The target is a GNAT family N-acetyltransferase from Trebonia.

Target sequence: MEDVYPRDVAIRPVAENDRPTVAWLTTQLWGAPEVVVHDDVFHPAELPGFIAERAGRIAGLVTFEVRPGVLEIVTINALNLYQGIGTLLIEAVRAEAKRLGCHEVTLTTTNDNVGALRFYQRRGFRLAALRPGAVDRSRQHKPEIPRTGDFGIPLRDEIDLSCPV

Starting binder sequence: QDFFFSSGHFYYKRGHLSPEQKKIYEKLFDAFLDALNEMQKSGPDSEEIQEKLEEINQQLQQLLR

Here is the predicted structure of the unmutated complex.
């Protein structure tokens, strides 16, 4: 039995008792409990978010911050090989942005993350901004950030994407 | 495809693992998720569960370095 399409995937809001789980996942997946992007510091375990679950087991996580008119995805992870988890999380975020009266959903990724760029653009996100050298500047404060990213691509820049609600 | 979507600066190293190391990674990550599920049920204060998470996390980081 190689693959079973998920039928039991549930999306639910992050609750207070999920905070330790989010902190461990953030640390494991991102190397630290905080995320630094566009000169801001976020703590995903303190943010609103959605958890995707399959058979009572976490299958994905999205965390976000809301500003006037804008919902920004801070972290998003589709865990393991579950197909469609990323899409379900994006759909949950879009629905939440609409409920809150936001007009757009935004996110930031890095120049090496070609898979994320493909994933988001296929789902209605467009390139909105480029910050050349932003990762190089972050590395001055966090030398542990590797110089080479996905596919051997030099890791240097931030890219913003945006999707209307 | 061994792929995690990301929207932040932080880097998850991948692509350096041999096929055998990928199998080890997958087993360790499954164990990590199982330990998180146990923590969800038992609460975060269990010293045993915290030690288990730390051990698995260290093995994952060593494999990915």
């Amino acid at each position: 039995m190689e693959d079973v399409y998920p039928r039991d995937v549930a999306i639910r809001p992050v609750a207070e008792n999920d905070r330790p789980t989010v902190a461990w996942l953030t640390t494991q997946l991102w190397g630290a409990p905080e995320v630094v992007v566009h000169d801001d510091v976020f703590h995903p375990a303190e943010l609103p978010g959605f958890i995707a679950e399959r058979a009572g087991r976490i299958a994905g996580l999205v965390t976000f911050e809301v500003r006037p008119g804008v919902l920004e995805i801070v972290t998003i992870n589709a865990l393991n090989l579950y197909q469609g988890i990323g899409t379900l999380l994006i759909e949950a975020v879009r629905a939440e942005a609409k409920r809150l009266g936001c007009h757009e959903v935004t996110l930031t990724t890095t120049n090496d993350n070609v898979g994320a760029l493909r994933f988001y653009q296929r789902r209605g996100f467009r390139l909105a901004a480029l910050r050349p050298g932003a990762v190089d500047r972050s590395r001055q404060h966090k030398p542990e950030i590797p110089r080479t990213g996905d596919f051997g691509i030099p890791l240097r820049d931030e890219i913003d994407l945006s999707c209307p609600v | 495809q061994d792929f995690f979507f990301s929207s932040g600066h932080f880097y998850y190293k991948r692509g350096h693992l041999s096929p055998e190391q990928k199998k080890i990674y997958e087993k360790l990550f499954d164990a990590f998720l199982d330990a998180l599920n146990e923590m969800q049920k038992s609460g975060p204060d269990s010293e045993e569960i915290q030690e288990k998470l730390e051990e698995i996390n260290q093995q994952l980081q060593q494999l990915l370095r």

Every structure and every statement about binding here comes from computation, with no experimental measurement behind it.

## Step 1: S7N+F10M

In the starting design, our first baseline, binder S7 hydrogen-bonds to the backbone of target V74, and F10 rests against target W30 and K142. The prediction for S7N+F10M is that binding is sharply down.

The variant has no reliable pose. Asparagine may be too long for serine's hydrogen bond, or methionine may suit W30 less than a ring does.

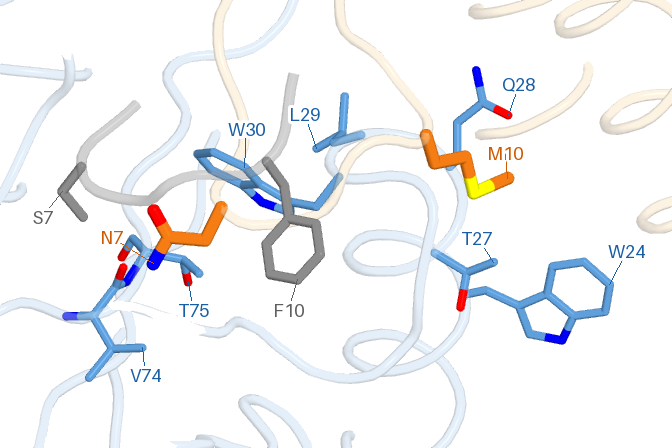
S7N+F10M laid onto the earlier pose near target W30 and V74, with old side chains gray, new ones orange and target residues blue. Dashes in these pictures mark polar contacts in a single prediction; the text follows the consensus of the predictions, so the two can differ.

## Step 2: F5I+S7E

Binder F5 lies against target G115, A116 and F119, while S7 bonds to the V74 backbone. The F5I+S7E variant is predicted to associate far less readily than the baseline.

Again no dependable pose emerges. Both replacements of S7 are larger, so space may be tight there, but losing the F5 ring could matter too.

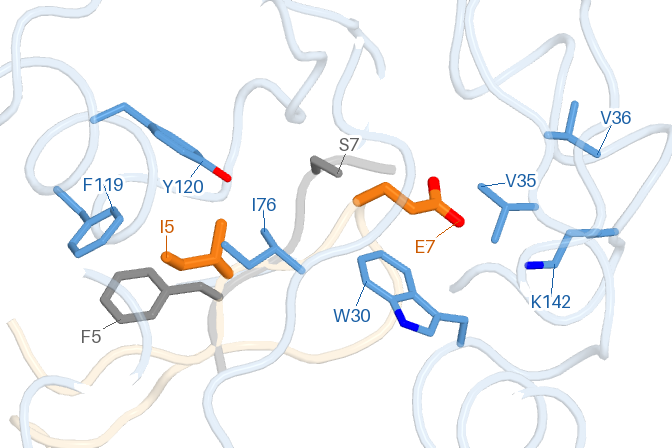
F5I+S7E with target W30, V36, F119 and Y120.

## Step 3: Q40H+L60Y

Binder Q40 hydrogen-bonds to target D18 and T21, and L60 touches target Q28. In the model, Q40H+L60Y performs on par with the baseline.

The pose shifts. H40 keeps the bond to T21 and packs against D18 and I58, while Y60 finds no lasting partner. Gains and losses plausibly cancel, and the baseline stays.

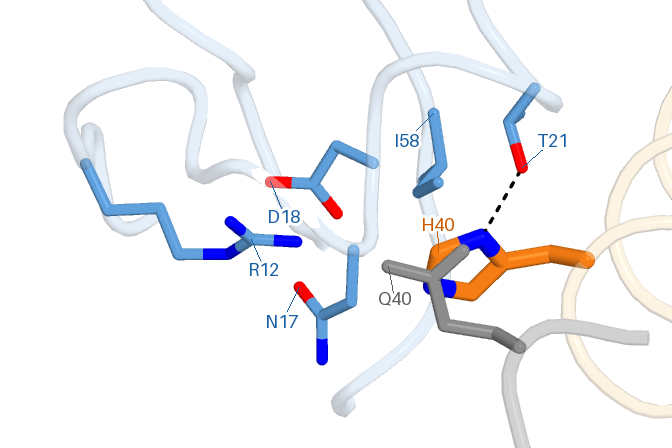
Q40H with target D18, T21 and I58.

## Step 4: F29L+Q40R

Binder F29 covers target Q28, L29 and L79, and Q40 bonds to D18 and T21. The calculations indicate that F29L+Q40R strongly disfavors complex formation.

The model cannot place this variant with confidence. Leucine may leave the greasy patch underfilled, and arginine would bring positive charge near target R12 and R57.

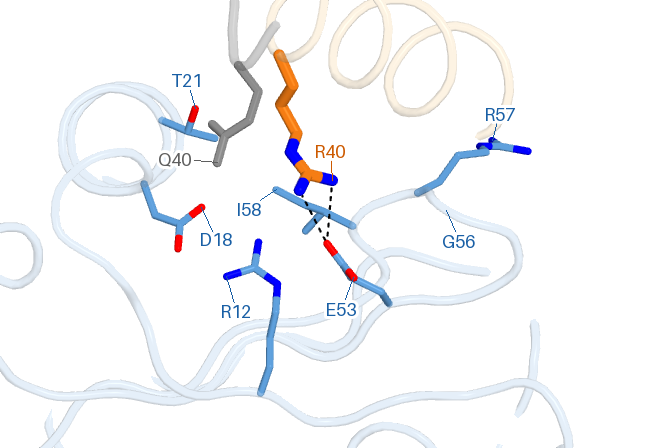
Q40R with target R12, D18, T21 and R57.

## Step 5: R14L+L53F

Binder R14 has no regular target contact, whereas L53 leans on target W24. In predicted binding, R14L+L53F versus the baseline goes to the baseline by a wide margin.

No trustworthy pose remains. Phenylalanine might crowd W24, though removing a charge from the binder's first helix could also contribute.

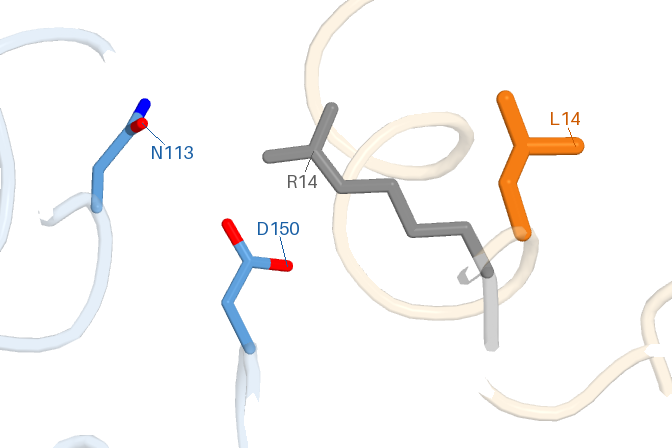
R14L laid onto the earlier pose near target N113 and D150.

## Step 6: L60M

Binder L60, in the third helix, sits against target Q28. Here L60M raises predicted binding and becomes the baseline.

M60 keeps that contact, binder Y25 gains a hydrogen bond to Q28, and binder F4 leaves target L79. Flexible, unbranched methionine may settle around Q28 more easily than leucine or the tyrosine of step 3.

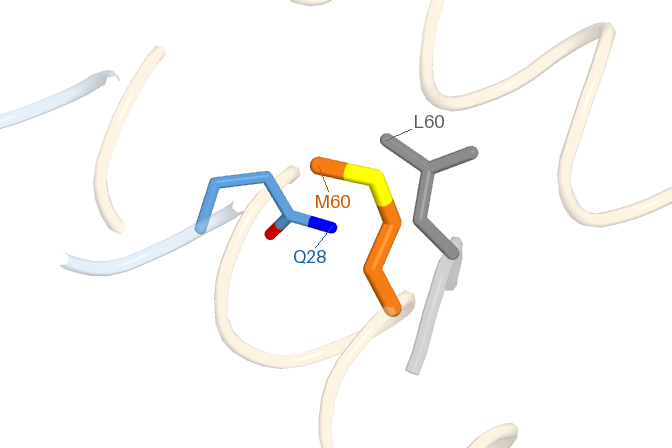
L60M with target Q28.

## Step 7: L33M+M60A

Binder L33 packs against target R57, and M60 against Q28. The call for L33M+M60A is a steep drop in predicted binding.

In a shifted pose, M33 touches target L79 instead, and A60 has no steady contact. Binder Y25 loses its bond to Q28, and binder D30 its salt bridge to R57. Alanine is probably too short, although M33 may share the blame.

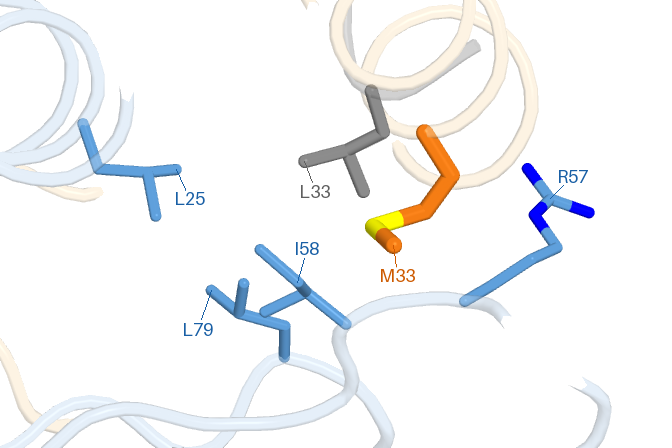
L33M with target L25, R57, I58 and L79.

## Step 8: D34N+L53H

Binder D34 forms a salt bridge with target R57, and L53 contacts W24. The D34N+L53H variant is expected to associate much less readily than the baseline.

Its placement is uncertain. Asparagine removes the charge that pairs with R57, and histidine puts a polar ring against W24; either could be costly.

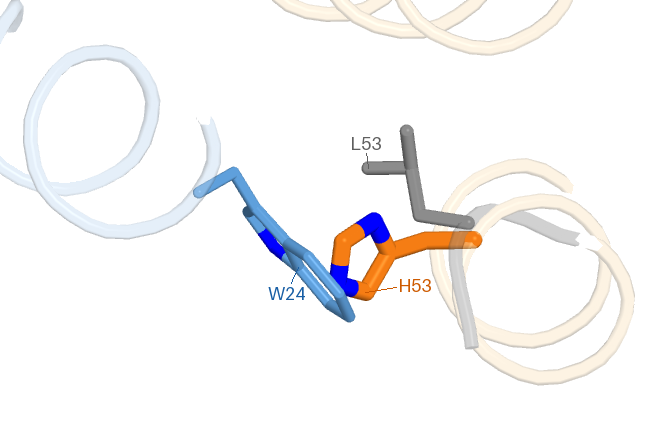
L53H laid onto the earlier pose beside target W24.

## Step 9: Q50T+L53R

Both binder residues meet target W24, Q50 through a hydrogen bond and L53 through packing. Against the target, Q50T+L53R is modelled to perform far worse than the baseline.

There is no convincing pose. Phenylalanine, histidine and arginine at 53 have all accompanied large losses, suggesting that compact, nonpolar leucine fits best, though none is tested alone.

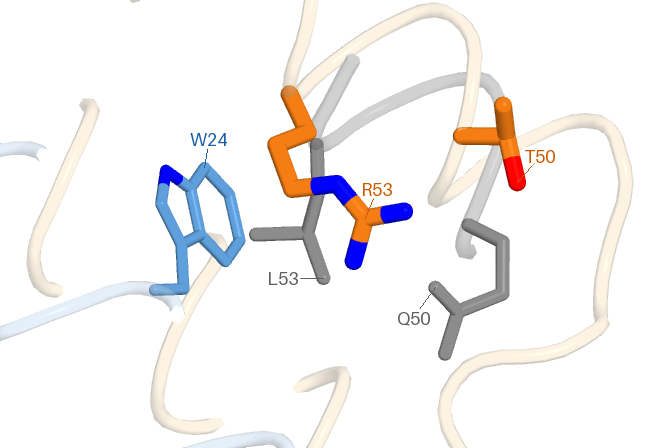
Q50T+L53R with target W24.

## Step 10: F4L

In the current baseline, binder F4 lies on target A116 and F119. The calculations find F4L roughly neutral toward complex formation, so F4 stays.

L4 only grazes target L29, N77, A78 and N113. The ring's packing therefore seems dispensable in this pose.

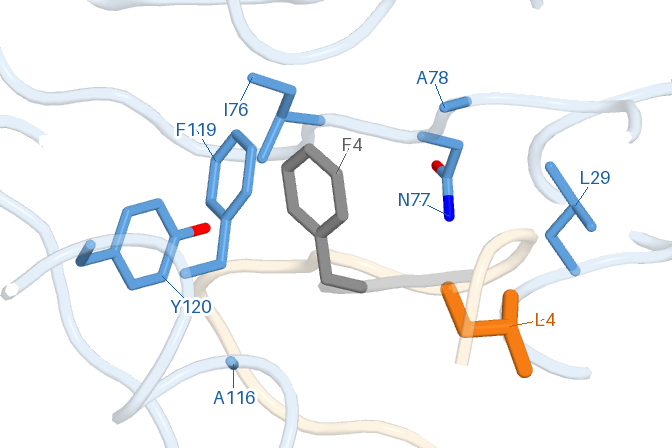
F4L with target L29, N77, A78, A116 and F119.

## Step 11: F4Y+L33Y

Binder F4 contacts target A116 and F119, and L33 contacts R57. F4Y+L33Y versus the baseline gives the baseline a large advantage in predicted binding.

The variant finds no settled pose. Tyrosine may be too bulky at 33, or its hydroxyl may be awkward to bury at 4.

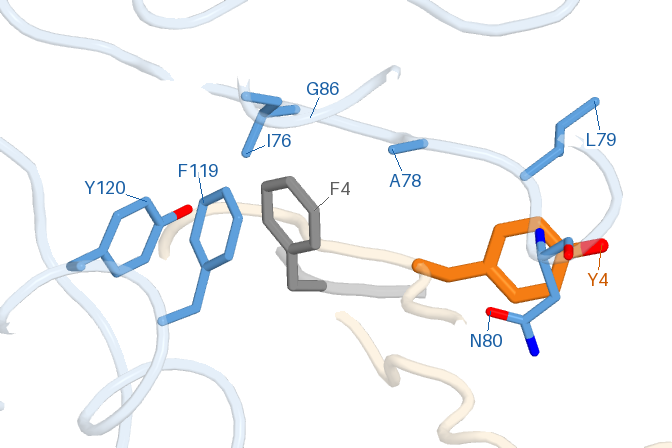
F4Y with target I76, L79, F119 and Y120.

## Step 12: S6E+N57S

Binder S6 makes a backbone-to-backbone hydrogen bond with target T109, and N57 packs on W24. Here S6E+N57S lifts predicted binding, and both substitutions are kept.

E6 lies against target W30, with its backbone now bonded to that of I76. S57 hydrogen-bonds to Q28, while binder Q50 loses its bond to W24. The reseated loop, the new polar contact or both could explain the gain.

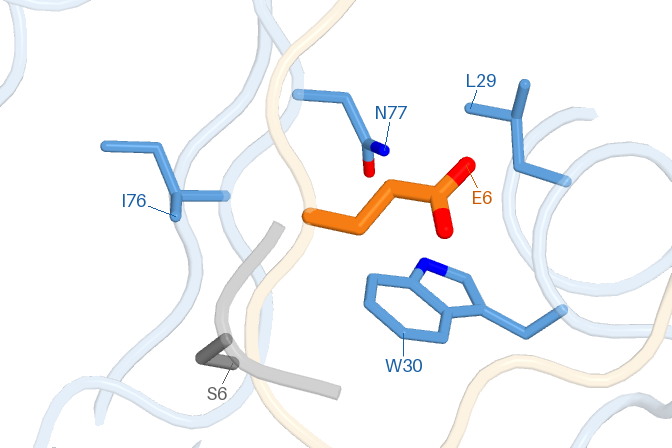
S6E with target W30, I76 and N77, with the old binder laid onto the new pose.

## Step 13: H9W+Y12K

Binder H9 hydrogen-bonds to target E158 and the V36 backbone, while Y12 has no consistent contact. For H9W+Y12K, the prediction is that binding is up, making this the baseline.

The pose shifts, and W9 nestles among target W30, T110, V135, I145 and L155. K12 forms salt bridges with target D112 and D150, and binder E6 gains hydrogen bonds to N77 and Y120. A large ring in a mostly nonpolar pocket and a positive charge beside acids could each help.

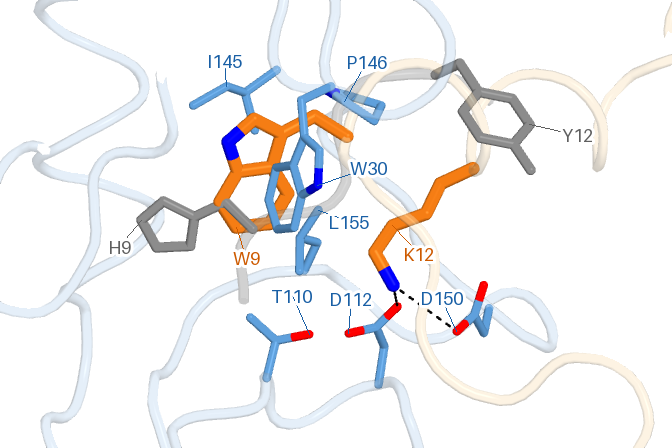
H9W+Y12K with target W30, D112, I145, D150 and L155, with the old binder laid onto the new pose.

## Step 14: L33I+Q61N

Binder L33 now touches target L79, and Q61 has no stable partner. The L33I+Q61N variant is predicted to associate more readily than the baseline and replaces it.

I33 packs against target R57, N61 hydrogen-bonds to Q28, and binder N37 engages R57 and I58. Isoleucine's shape may seat the second helix better, or the shorter amide may line up better with Q28.

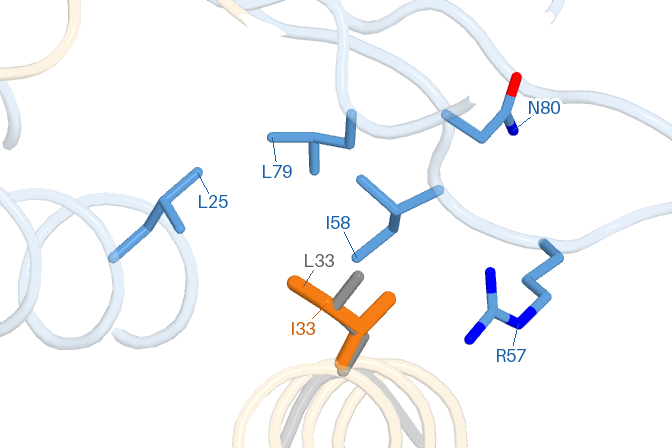
L33I with target R57, I58 and L79.

## Step 15: F10K+K13L

Binder F10 packs on target W30 and G31 and shares a backbone hydrogen bond with L29, while K13 touches target P146. In the model, F10K+K13L performs about as well as the baseline and is not adopted.

K10 loses the W30 packing but keeps G31 and the backbone bond, and L13 still meets P146. In this pose, the backbone at 10 may matter more than the ring.

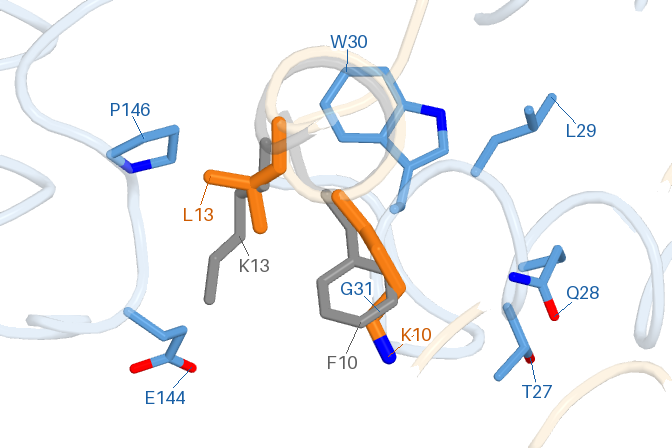
F10K+K13L with target L29, W30, G31 and P146.

## Step 16: F5I+F10K

Binder F5 packs on target A116 and F119 and bonds through its backbone to N113, while F10 contacts L29, W30 and G31. The calculations indicate that F5I+F10K disfavors complex formation.

The pose moves. I5 packs on target I76, A116, F119 and Y120 but loses the N113 bond, K10 only brushes W30 and P146, and binder E6 loses its bonds to N77, T109 and Y120. Since step 15 tolerates K10, isoleucine is the likelier cause, though it is not isolated.

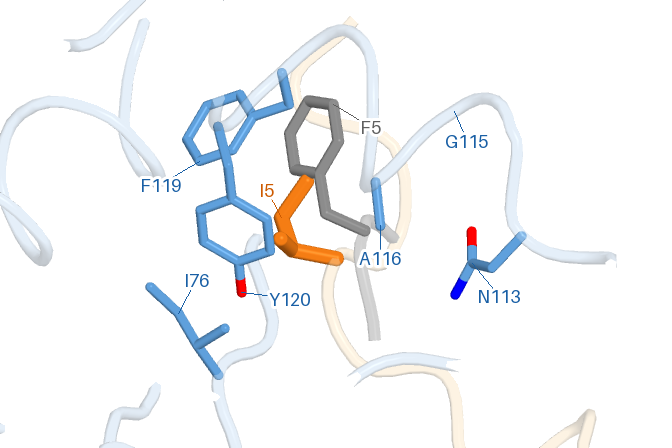
F5I with target I76, N113, A116, F119 and Y120.

## The final design

The best design comes from step 14 and carries S6E+H9W+Y12K+L33I+N57S+L60M+Q61N. It is predicted to bind far better than the start, with a confidently modelled interface.

Final sequence: QDFFFESGWFYKKRGHLSPEQKKIYEKLFDAFIDALNEMQKSGPDSEEIQEKLEEISQQMNQLLR

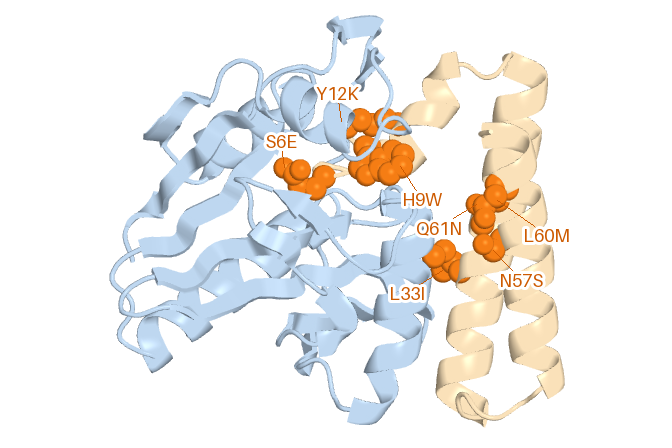
The final complex, with the target pale blue, the binder pale orange and the side chains that differ from the start as orange spheres.

## What the target wants

At the binder's N-terminal end, the predictions favor an aromatic F5 against target A116 and F119, and E6 bonding to T109 and Y120. They also favor a large ring at 9, beside W30 and I145, and a positive charge at 12, facing D112 and D150. Positions 4, 10 and 13 look more forgiving.

In the second helix, the favored design keeps nonpolar F29 against target L29, and F32, L36 and M39 around W24. Acidic D30 and D34 pair with target R57, with I33 packed alongside, and polar Q40 meets D18. In the third helix, it places leucine at 53 against W24, and surrounds target Q28 with methionine at 60 and small polar side chains at 57 and 61.

The predictions argue against larger residues at 7, isoleucine at 5, rings or arginine at 53, and alanine at 60. F29L, L33Y, D34N and Q40R also deserve caution. All of these warnings come from paired substitutions, so the individual culprits remain inferences.